Shaping a minibinder against FadD13

An exposed β-strand poses two chemical problems for a binder. Its backbone offers hydrogen bonds only to a partner with the proper spacing and direction, and the mixed nonpolar and charged surface around it must be matched without disturbing that geometry. Such a site, a strand flanked by helices and loops, occurs on the long-chain-fatty-acid–CoA ligase FadD13 of Actinomycetes, the target here.

The target sequence is: MTGAATVPVVLIERMQTELDIDIVLTAYGLTESGGFATMCRPDDDPVTVATTCGRPIADFELRIGDRDEVLLRGPNVMLGYLDDPEATAATIDADGWLHTGDVGKLDAAGNLQITDRLKDMYICGGFNVYPAEVEQVLVRLDGVVDAAVVGVPDERLGEVGRAFVVVRPDSGLDEQAVIAYTREHLANFKTPRSVRFVDELPRNAGGKVVKPLLRELV

The starting minibinder, 65 residues long, is: SPRRPRFVVILSRSDDEAEAFMRAIRAGRVDDATVSRLAFVVDSDEDLRDPEAALARIRELKRRR

Modelled complex:
């Protein structure tokens, strides 16, 4: 399993050396923002380019809001969804902030890192759990090929984590071994309470796990 | 609609337009139409899964310019 930062840096270097591309930048945007809202600068070091989406462009303002949601405000934000004022009000607040649905953080220089999807977050005993953090731990366990975590209802804690794990055929891993590993590396409330072994994870065309389909498996 | 961190590949900075674009990026005044004309957007999540395919796609895009 390769780490995101390691693979992007090597890919950037190969673009420059093998394809004679002078400038490689990372950027972030969405349809609702009318295009890119953040972008790395040409003088940013390669690690910044590989691991962040850069700083605001095109007169955008960037803020991290409740539950670490990435908020954007700027001249290119859409006016609203066609014929859907309720969806529009749920997305663009009264102060003009676009609620992206992405979870992120800012480094000391103001560069944005996208770390999870807000809709995938669950609340365990009053604590926010971001599946991507748990998934990153799971894939470090020898024998785990792929992993996805979802929140499932729990009578006492509200929600608890359920991990869906793809393993190598000869791994020998069982549910207890996987849970024990995560307990060793994560705070208790982040530890999945159950594990399901699957042959593959359902992914969309963009390569992201389709978590609603996983929730239906139980 | 999908939104993702993306690689923005700038093919050249050897002419006046590319240099003006680089100055605009440094100042944070990026024109989306100019980005679309001078750069390629590469989906970082898909590319992380298959770097060889990503390089092949970028090579083909560069060849067509």
């Amino acid at each position: 399993m390769t780490g995101a930062a390691t693979v992007p840096v090597v890919l950037i270097e190969r673009m420059q050396t093998e394809l004679d591309i002078d400038i490689v930048l990372t950027a972030y945007g969405l349809t609702e923002s009318g295009g890119f809202a953040t972008m790395c600068r040409p003088d940013d070091d390669p690690v910044t380019v590989a691991t962040t989406c850069g700083r605001p462009i095109a007169d955008f303002e960037l803020r991290i809001g409740d539950r670490d949601e990435v908020l954007l405000r700027g001249p290119n934000v859409m006016l609203g969804y066609l014929d859907d004022p309720e969806a529009t009000a749920a997305t663009i607040d009264a102060d003009g902030w676009l609620h992206t649905g992405d979870v992120g953080k800012l480094d000391a220089a103001g560069n944005l890192q996208i770390t999870d999807r807000l809709k995938d977050m669950y609340i365990c005993g009053g604590f926010n759990v971001y599946p991507a953090e748990v998934e990153q731990v799971l894939v470090r366990l020898d024998g785990v090929v792929d992993a996805a975590v979802v929140g499932v209802p729990d009578e006492r804690l509200g929600e608890v984590g359920r991990a869906f794990v793809v393993v190598r055929p000869d791994s020998g891993l069982d549910e207890q071994a996987v849970i024990a590993y995560t307990r060793e590396h994560l705070a208790n409330f982040k530890t999945p309470r159950s594990v399901r072994f699957v042959d593959e994870l359902p992914r969309n065309a963009g390569g992201k796990v389709v978590k609603p389909l996983l929730r239906e498996l139980v | 609609s999908p939104r993702r961190p993306r690689f923005v590949v700038i093919l050249s900075r050897s002419d006046d337009e590319a240099e003006a674009f680089m100055r605009a990026i440094r100042a944070g005044r990026v024109d989306d139409a100019t980005v679309s004309r001078l750069a390629f957007v590469v989906d970082s999540d898909e590319d992380l899964r298959d770097p060889e395919a990503a390089l092949a796609r970028i090579r083909e895009l560069k060849r067509r310019r």

All structures here are predictions, and each verdict on binding is computed from their interfaces, not measured. Every candidate makes one change to the incumbent, the best design so far, and is compared with it. At the outset, the binder's first strand runs alongside target I23 and L25, while its fourth helix lies against the target helix bearing L11, M15 and L19.

The first candidate, I58N, scores below the starting design. In the binder's fourth helix, I58 rests against target M15 and L19. Asparagine puts a polar amide in place of that hydrocarbon and probably suits these neighbours poorly, but the candidate cannot be placed reliably on the target, so its contacts are unknown. Isoleucine stays.

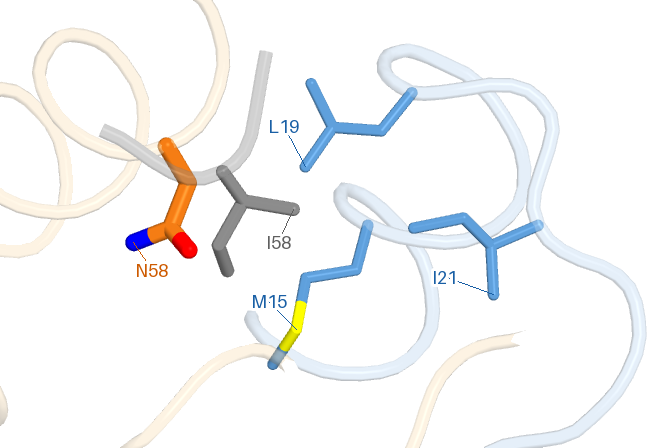
I58N beside target M15, L19 and I21, with the old side chain in gray, the new one in orange and target residues in blue. The close-ups each come from a single predicted structure, whose polar contacts are dashed; the discussion ignores those that don't recur across predictions.

D47L, in the third helix, is predicted to improve binding. The aspartate only grazes target L11, whereas leucine settles against both L11 and M15. Nearby contacts rearrange: binder P51 meets target L11, and binder L55 leaves target L11 and R14. The likely benefit is that a nonpolar side chain now covers a nonpolar patch, where a carboxylate would be costly to shield from water. This candidate becomes the incumbent.

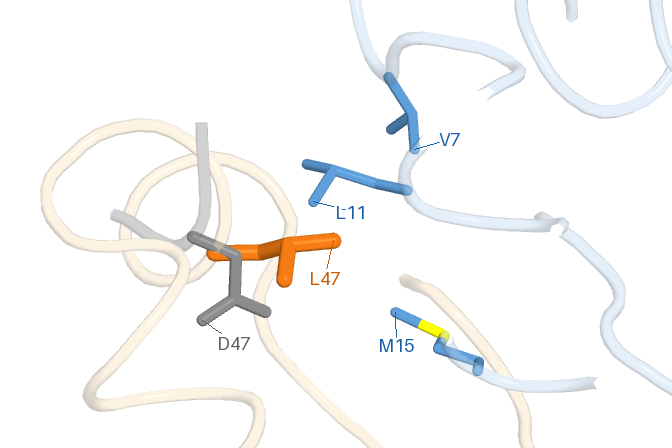
D47L with target V7, L11 and M15.

At the next position, L48I scores about level with the incumbent. Leucine touches T6 and P8 in the target's N-terminal loop, and isoleucine touches M1, A5 and T6 of the same loop. One set of contacts appears to be traded for another of similar worth, and L48 is retained.

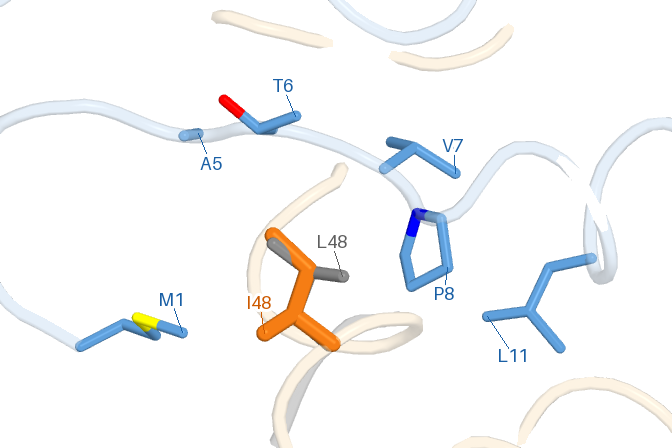
L48I among target M1, A5, T6, V7, P8 and L11.

S14T makes no appreciable difference in silico. Neither serine nor threonine has a lasting contact with the target from this loop after the first strand. The strand pairing does vary, with binder V8 replacing V9 as the backbone partner of target L25, but no advantage follows and the change is dropped.

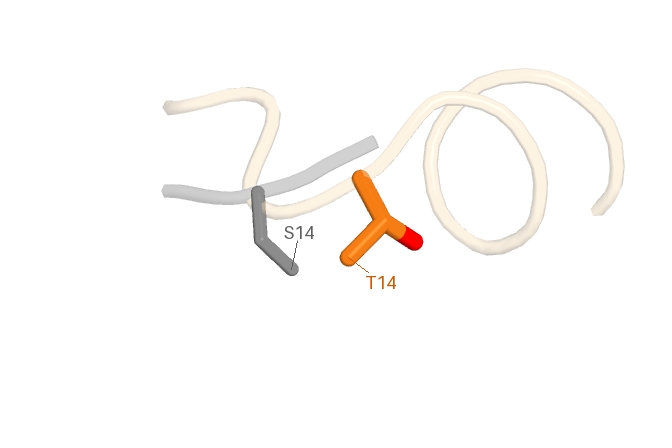
S14T, with no target residue near enough to be drawn.

Shortening a side chain in the first strand by I10V also leaves predicted binding about the same. Both residues lie against target I21, so the extra carbon of isoleucine seems to matter little in this arrangement. The incumbent stands.

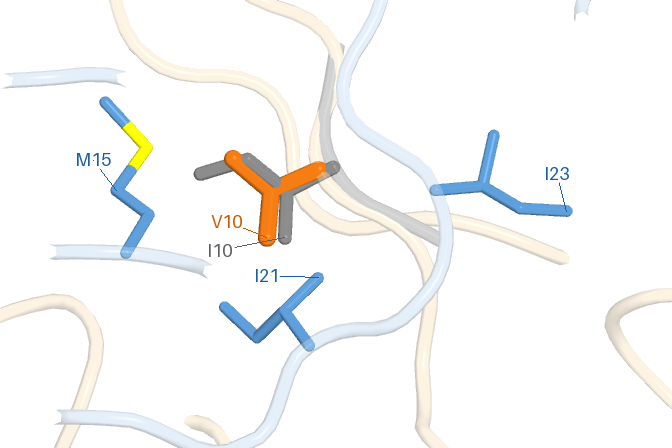
I10V near target M15, I21 and I23.

L48E scores on a par with the incumbent. Glutamate gives up leucine's contacts with target T6 and P8 and finds no stable partner. Taken with L48I, this suggests that packing from binder position 48 contributes little at this stage. The change is not kept.

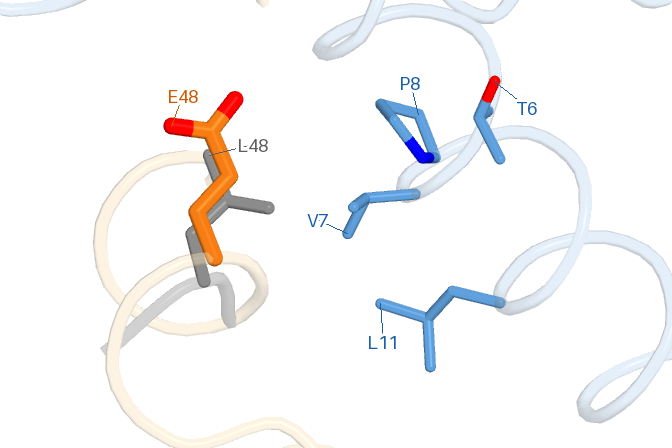
L48E with target T6, V7, P8 and L11.

In the binder's N-terminal loop, P5Q is predicted to be neutral. Proline sits against target Y28, while glutamine merely brushes target A27. Neither the ring's contact nor its rigidity appears essential, but with nothing gained, P5 remains.

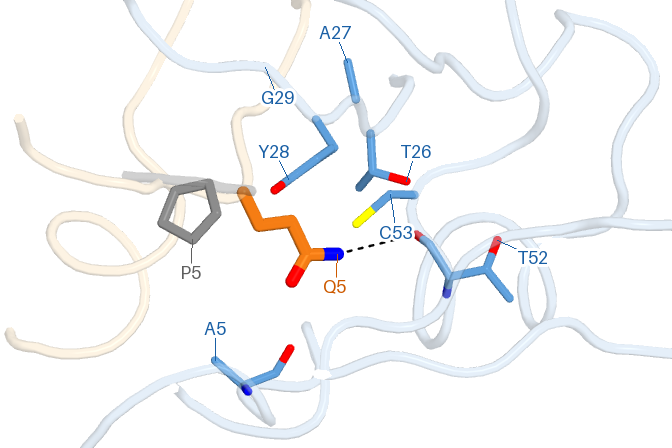
P5Q near target A5, T26, A27, Y28, G29, T52 and C53.

S12V, at the end of the first strand, outperforms the incumbent in silico. Serine has only a glancing contact with target D22; valine packs against target I23 and pairs with its backbone. Further along the binder, V8 gains a backbone hydrogen bond to target A27 and R6 gains one to target G29, while I10 takes over from V9 opposite target L25.

The strand has thus changed register, meaning that its residues face different partners. Valine branches at its β-carbon and favors an extended backbone, so it plausibly stabilizes this longer pairing as well as adding nonpolar contact. S12V is carried forward with D47L.

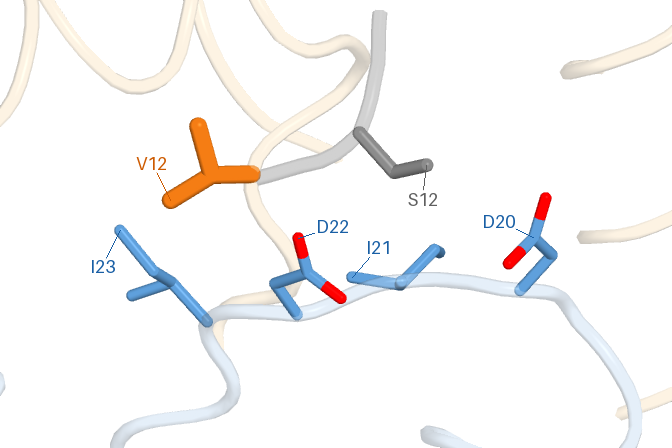
S12V alongside target D20, I21, D22 and I23.

V8T scores much like the new incumbent. Threonine has nearly the shape of valine and preserves both the backbone bond to target A27 and the contact with target F36. Packing against A27 is lost, as is the bond from binder R6 to target G29, at no evident net cost. Valine is kept.

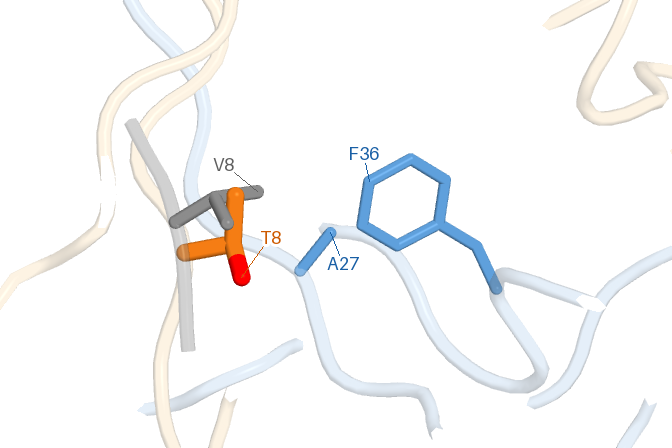
V8T with target A27 and F36.

I10H is predicted to impair binding severely. In the incumbent, I10 bonds to the backbone of target L25 and fits among the side chains of target L25, A27 and M39. With histidine the binder shifts, position 10 pairs with target I23 instead, and binder R6 loses its bond to target G29. A flat, polar ring probably cannot fill this nonpolar seat. The tolerated I10V preserves aliphatic character, although that comparison belongs to the earlier register. I10 stays.

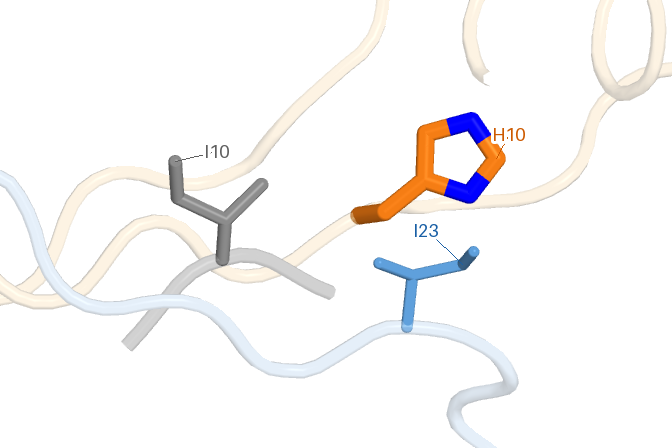
I10H beside target I23, with the old binder laid onto the new pose.

F21R, in the first helix, scores far below the incumbent. Phenylalanine leans on target M39, whereas arginine holds no consistent contact. The binder moves, with its F7 now pairing with target A27 and its R6 parting from target G29. A charged group is a poor substitute for an aromatic ring beside methionine, and the ring may also help to brace the binder's own fold. The change is rejected.

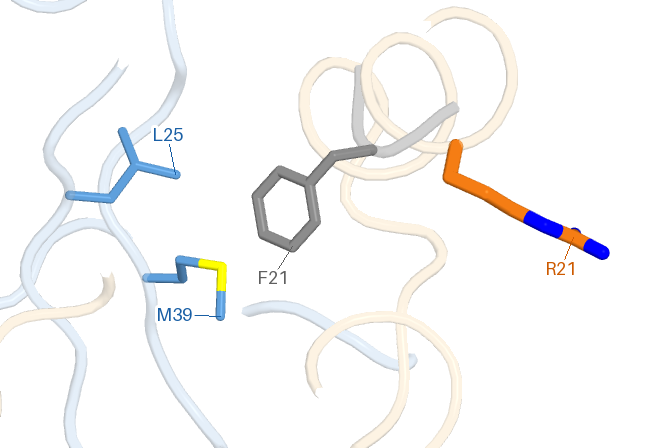
F21R near target L25 and M39.

R3Q neither outperforms nor underperforms the incumbent in silico. From the N-terminal loop, arginine touches target E32 and hydrogen-bonds to target T91; glutamine lies against target E32 and T100. The positive charge seems dispensable here, though removing it brings no benefit, and R3 is retained.

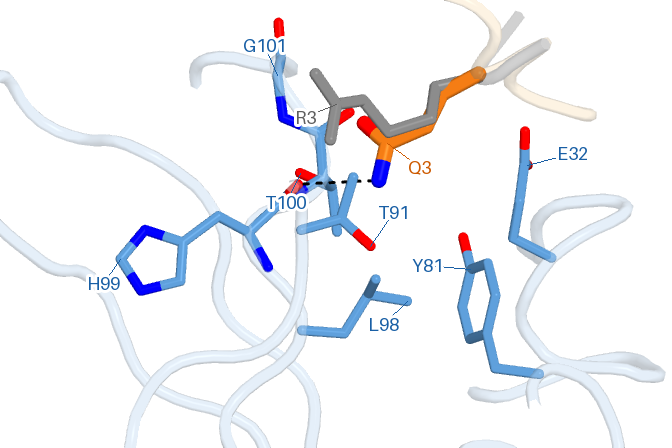
R3Q and its target surroundings, including E32, T91 and T100.

F7Q, near the beginning of the first strand, scores far above the incumbent. Phenylalanine contacts target A5, T6, T26 and C53. Glutamine still reaches target A5 and C53, adds I114, and forms hydrogen bonds to the backbone of target G3 and A5. The adjoining binder loop also engages more closely, with R4 against target L30 and R6 against target Y28 and L30.

A site lined with nonpolar side chains can still contain backbone groups in need of partners. Glutamine apparently serves both, packing with its methylene groups while its amide holds the target's N-terminal loop, which a phenyl ring cannot hydrogen-bond to in this way. F7Q joins S12V and D47L in the incumbent.

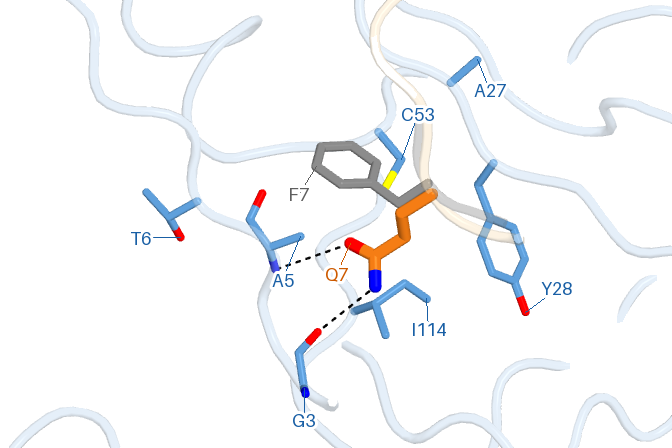
F7Q among target G3, A5, T6, A27, Y28, C53 and I114.

Q7D underperforms by a wide margin in silico. The bonds to target G3 and A5 disappear and the binder is displaced, so that position 7 pairs with the backbone of target D22 and I23, its charge close to the like charge of D22. Aspartate is shorter than glutamine and has no side-chain hydrogen-bond donor, which may be why it fails to hold the original site. Q7 is kept.

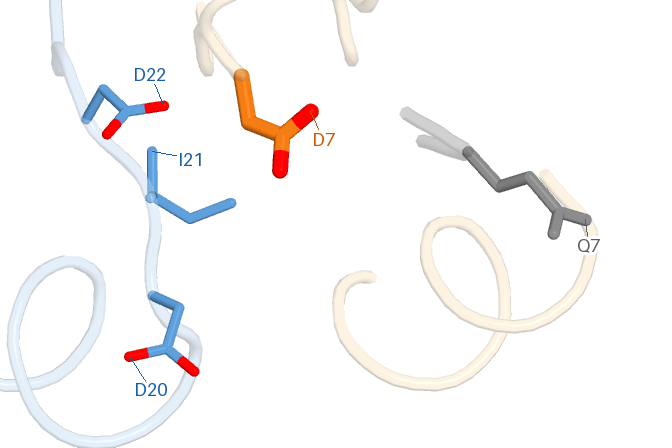
Q7D near target D20, I21 and D22, with the old binder superimposed on the new pose.

With Q7I, predicted binding is also greatly impaired. Isoleucine maintains contact with target C53 and I114, but loses the packing against target A5 and the hydrogen bonds to G3 and A5. Because the residue stays in the same site, this is a cleaner comparison than Q7D, and it suggests that nonpolar contact cannot replace the link to the target's N-terminal loop. The incumbent is unchanged.

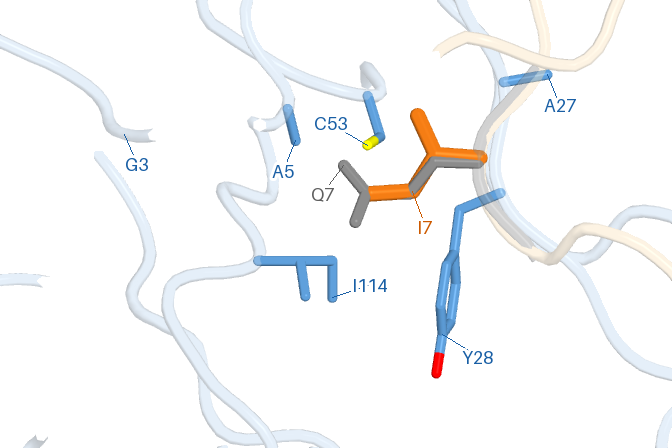
Q7I with target G3, A5, A27, Y28, C53 and I114.

F40I, in the second strand, scores about the same as the incumbent. Phenylalanine reaches target I21, and the smaller isoleucine has no persistent partner. A few other contacts lapse, including that of binder L47 with target M15, and the contacts alone do not explain why these losses cost so little. F40 remains.

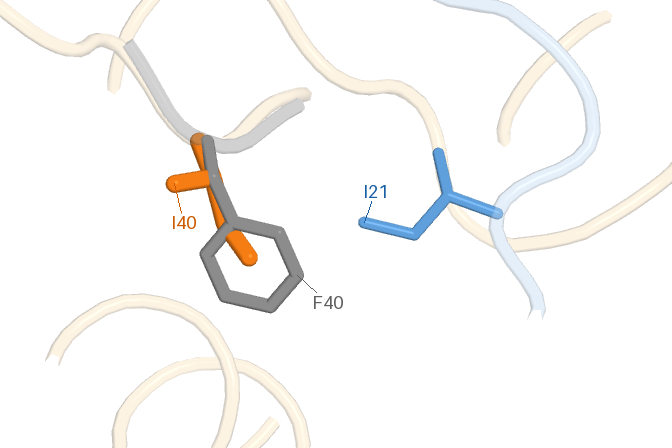
F40I beside target I21.

L47I leaves predicted binding essentially unaltered. Leucine spans target L11 and M15, while isoleucine touches only M15; elsewhere, binder D45 gains contact with target M1 and binder K62 with target I21. Read alongside D47L, this suggests that nonpolar character matters more at position 47 than exact branching. Leucine is retained.

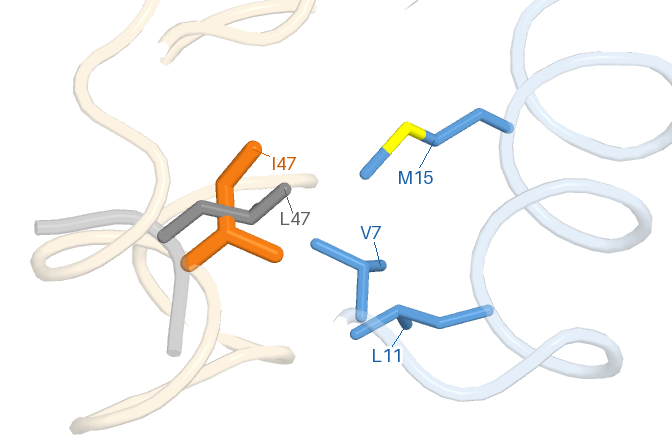
L47I with target V7, L11 and M15.

Q7Y scores below the incumbent. Tyrosine keeps only the contact with target C53, losing the packing against target A5 and I114 and the bonds to G3 and A5. Binder L48 also leaves target A5 and T6. Although tyrosine can donate a hydrogen bond, its long, rigid ring probably cannot put the hydroxyl where glutamine puts its amide. Glutamine stays.

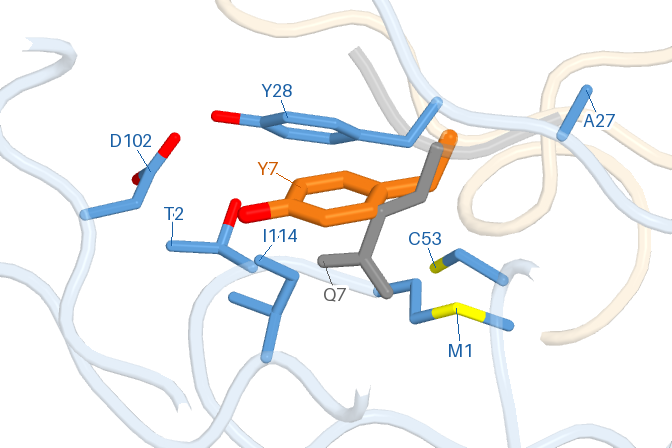
Q7Y among target M1, T2, A27, Y28, C53, D102 and I114.

The best design of the series is therefore F7Q/S12V/D47L, which scores far above the starting design and has a confidently predicted interface.

Its sequence is: SPRRPRQVVILVRSDDEAEAFMRAIRAGRVDDATVSRLAFVVDSDELLRDPEAALARIRELKRRR

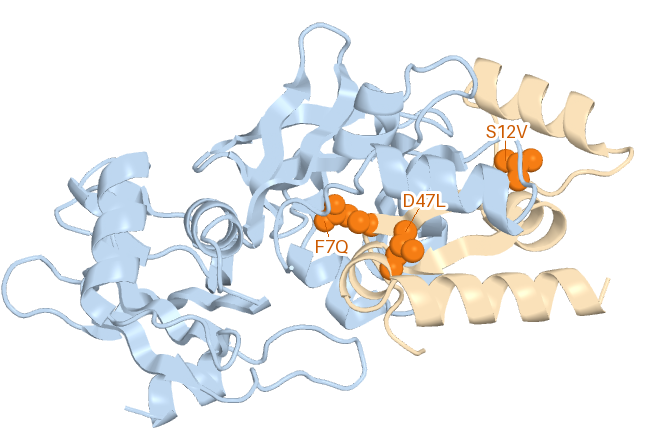
The whole final complex, with the target in pale blue, the binder in pale orange and the side chains of F7Q/S12V/D47L as orange spheres.

The predictions favor a binder built around an extended strand pairing, in which binder positions 6, 8, 10 and 12 bond to the backbone of target G29, A27, L25 and I23, respectively. β-Branched side chains suit the last three: valine or threonine at 8, isoleucine at 10 and valine at 12. At binder position 7 they favor glutamine, which both packs and hydrogen-bonds to the target's N-terminal loop, over phenylalanine, tyrosine, isoleucine and aspartate.

Around the strand, they favor nonpolar cover for nonpolar patches: phenylalanine at binder position 21 near target M39, leucine or isoleucine at 47 against target M15, and isoleucine at 58 against target L19. Histidine at 10, arginine at 21, aspartate at 47 and asparagine at 58 are all disfavored, so polar or charged groups are best avoided there. Binder positions 3, 5, 14, 40 and 48 tolerate the changes tried. Modelled salt bridges, such as those from binder R6, D45 and E52 to target D102, K208 and R14, border the interface, but their worth is untested; the clearest predicted preferences are for a well-registered strand, nonpolar packing beside it and an amide at position 7.